# Substitutions in an antibody Fv against an amine oxidase domain-containing protein

The target was an amine oxidase domain-containing protein from Actinomycetes.

Target sequence (residues written without a prefix): MGGQLLRTAYAEPRLRQLFPWVGMAELHFSRCTEPRWTWDIPFIAPMMGGGFFVGGPSRSQSVGPAPTAEAAIAMVVERLPPDCGRAFVGTPEELAEKEQSE

Starting Fv (heavy chain H: and light chain L:, each numbered sequentially): VH: QVQLVQSGAEVKKPGASVKVSCKAFGYNLTYHIMHWVRQAPGQGLEWVGWINPLIGLINYAQKFQGRVTMTRDTSISTAYMELSRLRSDDTAVYYCARYDTRDPALDIWGQGTMVTVSS VL: DIQMTQSPSSVSASVGDRVTIACRASESIGYALNWYQQRPGKAPQLLIYAASRLQSGVPSRFSGSGSGTDFTLTINSLQPEDFATYYCQQVGSDTLTFGGGTKLEIK

The two are predicted to dock like this:
Amino acid sequence: MGGQLLRTAYAEPRLRQLFPWVGMAELHFSRCTEPRWTWDIPFIAPMMGGGFFVGGPSRSQSVGPAPTAEAAIAMVVERLPPDCGRAFVGTPEELAEKEQSE
Amino acid sequence: QVQLVQSGAEVKKPGASVKVSCKAFGYNLTYHIMHWVRQAPGQGLEWVGWINPLIGLINYAQKFQGRVTMTRDTSISTAYMELSRLRSDDTAVYYCARYDTRDPALDIWGQGTMVTVSS
Amino acid sequence: DIQMTQSPSSVSASVGDRVTIACRASESIGYALNWYQQRPGKAPQLLIYAASRLQSGVPSRFSGSGSGTDFTLTINSLQPEDFATYYCQQVGSDTLTFGGGTKLEIK
């Protein structure tokens, strides 16, 4: 299940350019490569009965269930931030500083 | 006010089981990972495991594998830890503690539940 | 699992002193190191996360430093309420481990 989700995310061009990380069974996507990563993109968690839950970007927010990895990935892609390009090599603080200088 | 409130002290005989509850106030239980940590009298802190209450997945420290079960009931904002086949060296205070994945740390702790195992 | 070695196991100091507590990880954990204070009879409380970031409400006399494998907690101008046991903890993996603790006693 986790391997299929990761492969499906990697097949998606707009997510492939982001930095994926997994913590406590949740798959997150960051706009930067170094901790503590950005948290402005929805995350995906597998559900015990099958299928996936899509949440975020805040853990208090819910996007909803998805029956397949492909559906979950599509829900994330639909909700990417407007400036979401190739992951910045650096920390979220360095990314924020770079974005302010531009 | 964010708070974790645990069930009361327990006295058990060897071979029994204990189930400790941890009720979350001031936030949705599913928003954070819950960890369980114990402390034997006069000893340091020992990690028991975690549960992701959103999805129900668990990870137990190897020492407790096969004896511990972590569950939750999101409808009453409560996490549980059950330890079976108790022995005297399971005597400890058991804490639940909230884990923030964004800033990884145990930022809120329950008051602790003393479990005493004696014949 | 990542082993955490904490030193010293105890220290005696006077009010106003500067106290330094060391923590060493068995492998690099970057900045994924936390410090907790536990007063007698109480649950632990988070002091410092990400090696050097103070938790809200923690006095500025506490500071943390280090990265990789070697970390330090420093208490400047020790106060009577700082009389407690201090634990480091790694969060560099999905399995958490604590240092053995340092008991701070007032002379």

All structures and outcomes below were predicted by computation, and none was measured in an experiment.

## H:R102I

Predicted affinity fell when H:R102, in CDR-H3, became isoleucine. The arginine had rested against target W39, and a short, branched side chain may cover that ring less well. The mutant could not be placed reliably, however, and the starting design remained the parent sequence.

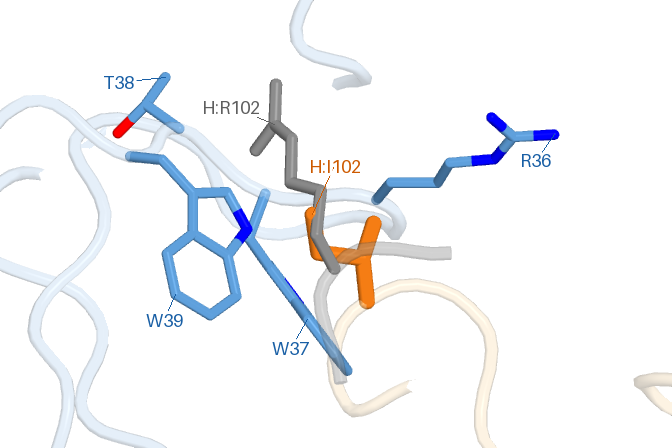
H:R102I beside target R36, W37, T38 and W39, with the old side chain in gray, the new one in orange and target residues in blue. These views use one predicted model apiece and draw its polar contacts as dashes; the text counts only contacts that most of the models share.

## H:R102Y

The H:R102Y mutant also scored below the parent sequence. Tyrosine can in principle stack on tryptophan, but no dependable binding geometry emerged. An aromatic ring was apparently no substitute for the long, flexible cation beside W39.

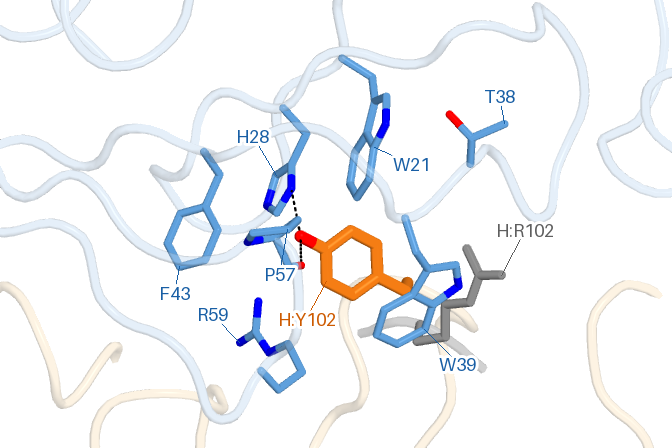
H:R102Y with target W21, H28, W39, F43 and R59.

## H:D103Y

With H:D103Y, computed binding went down. The aspartate had formed a salt bridge from CDR-H3 to target R36, which a neutral tyrosine cannot do. Loss of that charge pair is the likely cause, although the mutant's own contacts were uncertain.

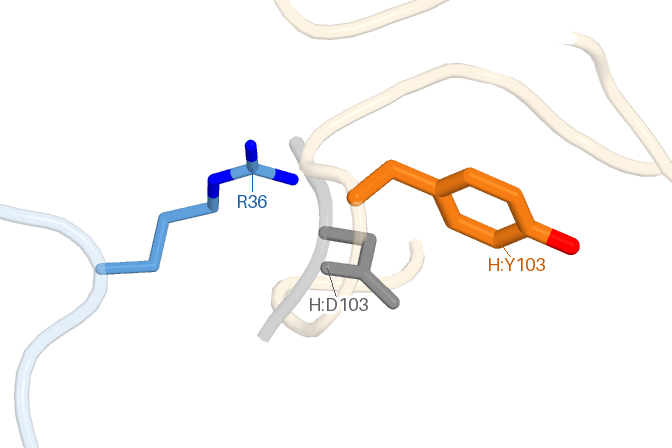
H:D103Y laid onto the pose of the parent sequence, next to target R36.

## H:H35L and H:L54E

The mutant combining H:H35L and H:L54E was predicted to bind worse. In the parent sequence, H:H35 of CDR-H1 touched M24, while H:L54 of CDR-H2 lay against F43 and F53. A carboxylate would probably suit those phenylalanines poorly, but the mutant's placement was unclear and neither substitution was tested alone.

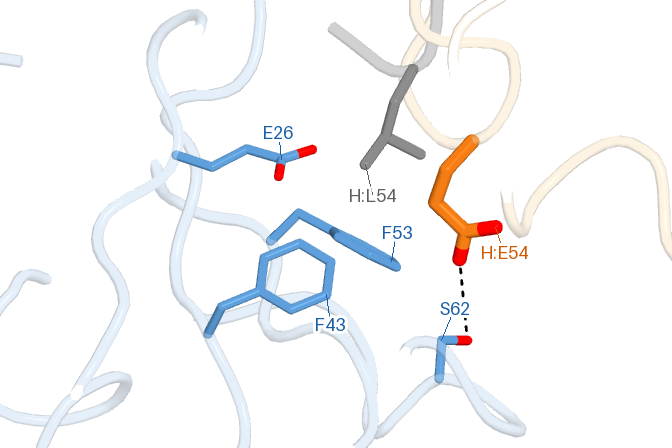
H:L54E among target E26, F43, F53 and S62.

## H:R102I and L:Y49F

Pairing H:R102I with the framework substitution L:Y49F made the modelled interaction weaker. L:Y49 had only grazed R36, and removing its hydroxyl did not make up for losing the arginine at W39. As with H:R102I alone, the model gave no trustworthy arrangement of the complex.

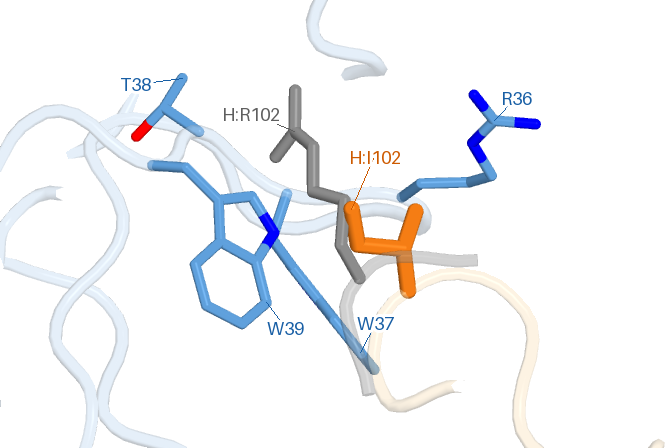
H:R102I in the double mutant, with target residues R36 to W39.

## H:Y31D and H:R102G

Together, H:Y31D and H:R102G lowered predicted affinity. H:Y31 of CDR-H1 had leaned on R59 and S60, with a backbone hydrogen bond to R59, and glycine left no side chain at H:102 to meet W39. Lost packing at either site could account for the result, but the binding mode was unresolved. The parent sequence was still the starting design.

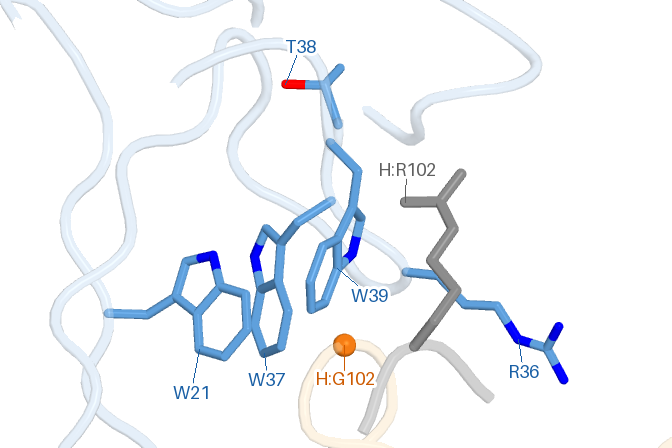
H:R102G with target W21 and residues R36 to W39.

## H:P104Q

Predicted affinity rose sharply with H:P104Q in CDR-H3. The proline had made no consistent contact, whereas glutamine lay against W37. Elsewhere, H:W50 reached A25, H:R102 met R36, and L:D94 formed a hydrogen bond to the backbone of A25. The backbone hydrogen bond between H:T30 and R59 disappeared, as did the contact of H:L54 with F43.

Glutamine offers greater reach and lifts proline's constraint on the backbone, which may have let the Fv settle differently on the target. This mutant became the parent sequence.

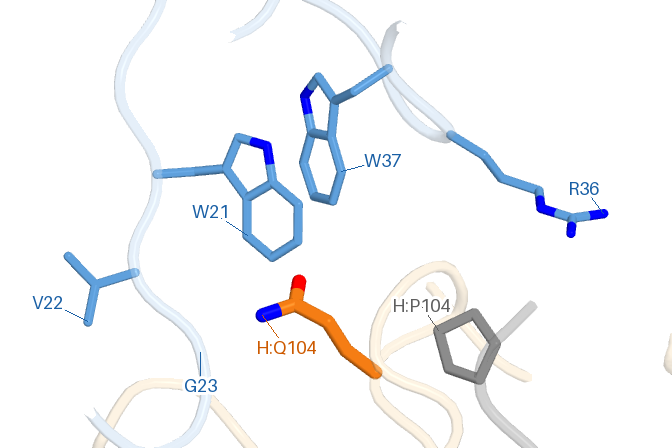
H:P104Q with target W21, V22, G23, R36 and W37.

## H:I55P and L:V91L

The combination of H:I55P in CDR-H2 and L:V91L in CDR-L3 scored far below the new parent sequence. The contacts did not explain this: proline still touched F53, leucine engaged M24 more fully than valine had, and H:Q104 gained W21. Proline may have strained its loop, or leucine may have crowded M24. Neither substitution was kept.

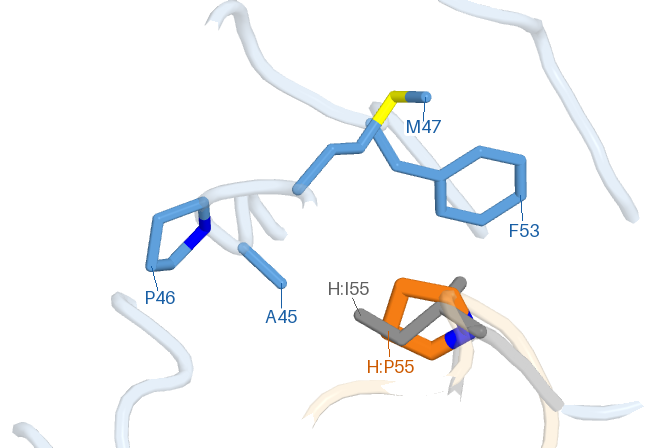
H:I55P beside target A45, P46, M47 and F53.

## H:L54N

The modelled interaction got weaker with H:L54N. Leucine had sat against the ring of F53, which asparagine scarcely reached. Because the two side chains are similar in size, the result suggests a need for hydrophobic character here, consistent with the earlier mutant containing H:L54E. Leucine was retained.

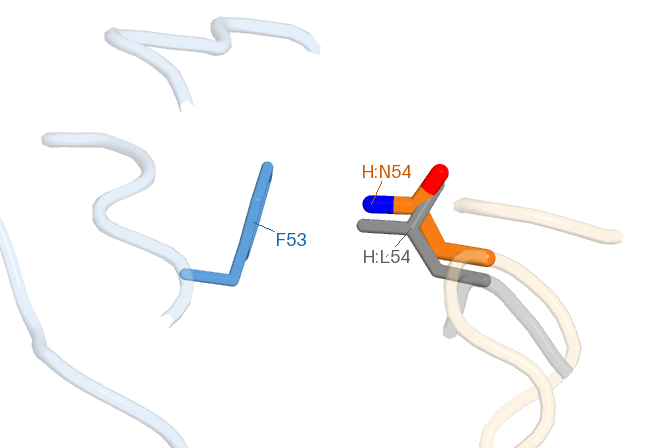
H:L54N next to target F53.

## H:H32E and L:L96A

Computed binding went up when H:H32E and L:L96A were introduced together. In CDR-H1, a histidine that had only brushed R59 gave way to a glutamate that formed a salt bridge with it. In CDR-L3, alanine gave up most of leucine's contact with M24. H:R102 also gained hydrogen bonds to the backbone of R36 and W37, and H:Q104 came against W21.

The new charge pair is a plausible explanation, but the smaller light-chain residue might also have eased the fit. Both substitutions were carried into the parent sequence.

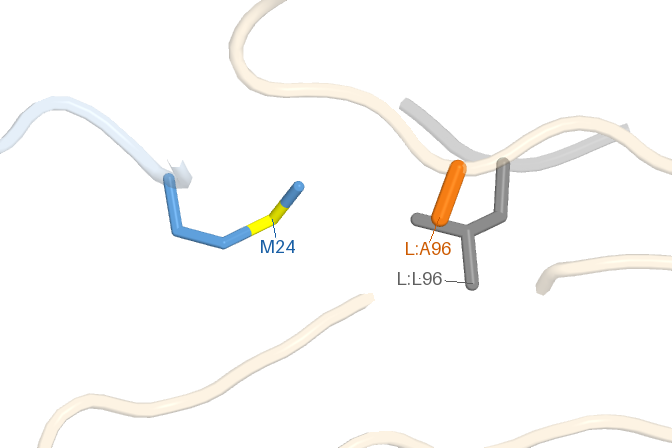
L:L96A next to target M24.

## H:T101L

The CDR-H3 mutant H:T101L was predicted to bind worse and was set aside. Threonine had contacted W39 and R59, forming a hydrogen bond to the latter. Leucine kept W39 and reached W21, G23 and H28 but lost R59. H:Q104 gained packing against W37, while H:R102 lost its hydrogen bonds to the backbone of R36 and W37. The added nonpolar contact seemingly counted for less than the polar interactions it displaced.

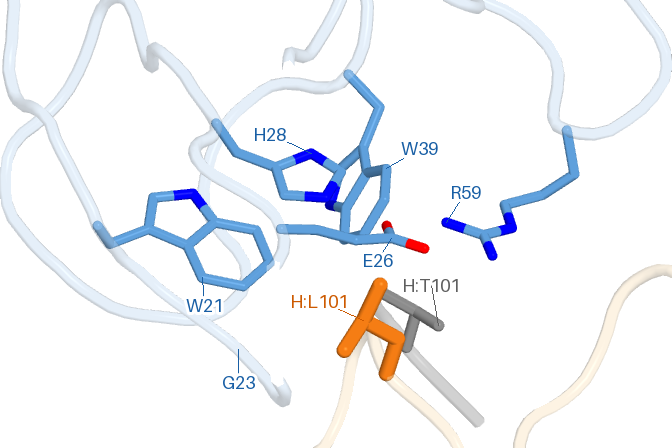
H:T101L among target W21, G23, H28, W39 and R59.

## L:G92A and L:D94F

Two CDR-L3 substitutions, L:G92A and L:D94F, brought computed binding down. Alanine made a marginal contact with V22, where glycine had made no stable one. Phenylalanine lay against M1 and A25, whereas the aspartate had touched M24. Losing either glycine's flexibility or the aspartate's contact could have been responsible, and the parent sequence stayed unchanged.

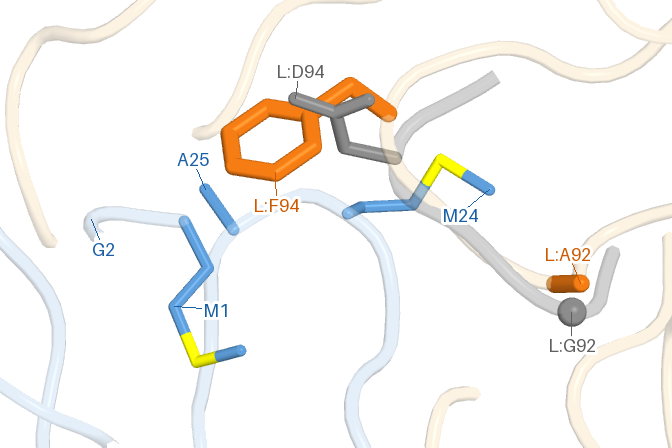
L:D94F and L:G92A with target M1, G2, M24 and A25.

## H:L57I

Predicted affinity was essentially unchanged by H:L57I in CDR-H2. The side chain's contact moved from P46 to M48, while H:R102 lost its hydrogen bond to the R36 backbone and L:Y49 its packing against R36. The position appeared to tolerate either isomer, and leucine stayed in the parent sequence.

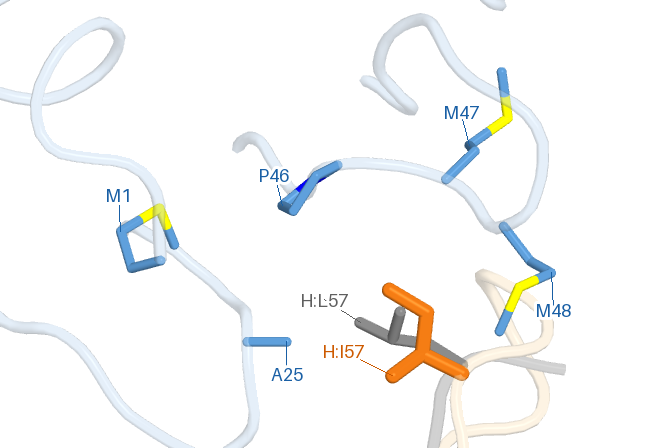
H:L57I near target P46, M47 and M48.

## H:I55L

The H:I55L mutant scored above the parent sequence and replaced it. Both isomers lay against F53, so the contacts alone did not explain the gain. Leucine branches farther from the backbone and may have fitted the ring, or the CDR-H2 loop, more comfortably.

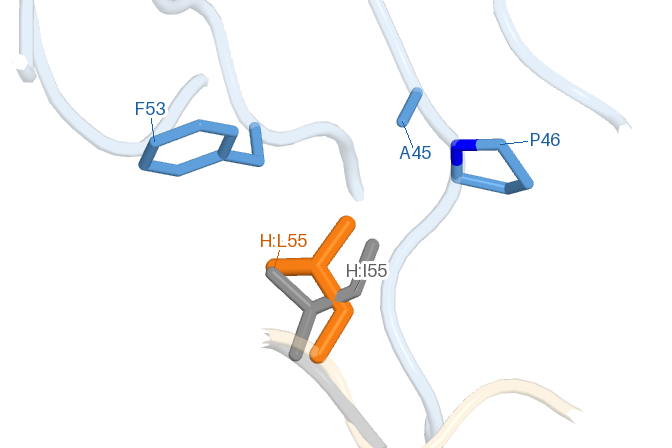
H:I55L beside target A45, P46 and F53.

## H:R102K and L:T95E

With H:R102K and L:T95E, predicted affinity fell, and neither was adopted. Despite the nearby like charge, H:R102 had packed against R36 as well as W39 and had hydrogen-bonded to the W37 backbone. Lysine kept only W39, and H:Q104 exchanged its hydrogen bond to W37 for packing. In CDR-L3, both threonine and glutamate at L:95 merely skimmed M24.

These changes suggest that the flat, hydrogen-bonding guanidinium group mattered beyond its charge, although a cost from the glutamate cannot be excluded.

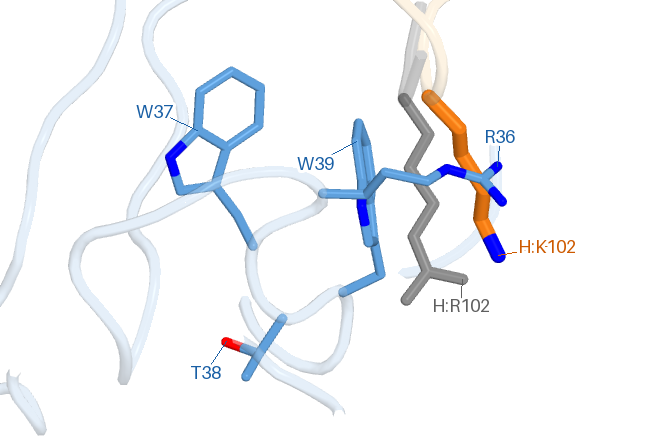
H:R102K with target R36, W37, T38 and W39.

## H:H32E, H:I55L, H:P104Q and L:L96A combined

The best design of the series carried these four substitutions and was predicted, with a confidently modelled interface, to bind far better than the starting Fv.

Final sequence: VH: QVQLVQSGAEVKKPGASVKVSCKAFGYNLTYEIMHWVRQAPGQGLEWVGWINPLLGLINYAQKFQGRVTMTRDTSISTAYMELSRLRSDDTAVYYCARYDTRDQALDIWGQGTMVTVSS VL: DIQMTQSPSSVSASVGDRVTIACRASESIGYALNWYQQRPGKAPQLLIYAASRLQSGVPSRFSGSGSGTDFTLTINSLQPEDFATYYCQQVGSDTATFGGGTKLEIK

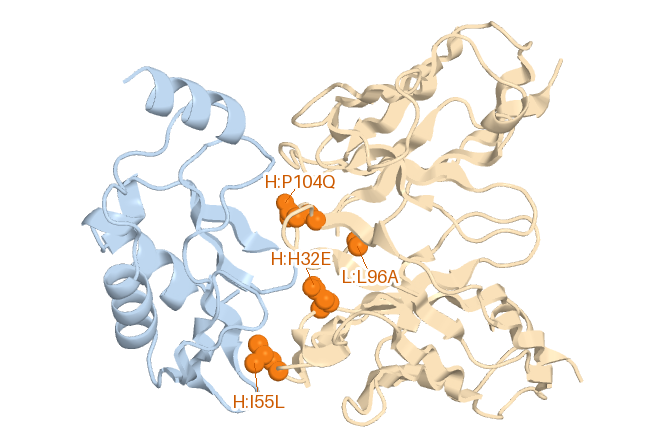
The final complex, with the target in pale blue, the Fv in pale orange and the side chains that differ from the start as orange spheres.

## What the predictions favored against this target

The predictions favored a polar CDR-H3 against the target's tryptophans and arginines. Glutamine at H:104, which gave the largest gain, ended up against W21 and hydrogen-bonded to W37. Beside it, the preferred residues were threonine at H:101 for R59 and W39, arginine at H:102 for R36, W37 and W39, and aspartate at H:103 for R36. Target R59 was also held by H:Y31 and an acidic H:E32, although the latter was tested only together with L:L96A.

Nonpolar patches were best met by aliphatic or aromatic side chains: leucines at H:54 and H:55 for F53, and leucine or isoleucine at H:57 near P46 and M48. In the final model, H:I33, H:H35, H:W50, H:Y99 and L:V91 surrounded M24, and H:N52 hydrogen-bonded to E26. L:Y31, L:A50 and L:R53 covered the stretch from E34 to R36, with L:R53 also pairing with E93.

The predictions argued against hydrophobic or aromatic replacements at H:101 to H:103 and against polar residues at H:54. Proline at H:55 and larger side chains in CDR-L3 also warrant caution, though each was seen only in a double mutant. Extra packing did not by itself ensure higher predicted affinity, particularly where it came at the expense of hydrogen bonds.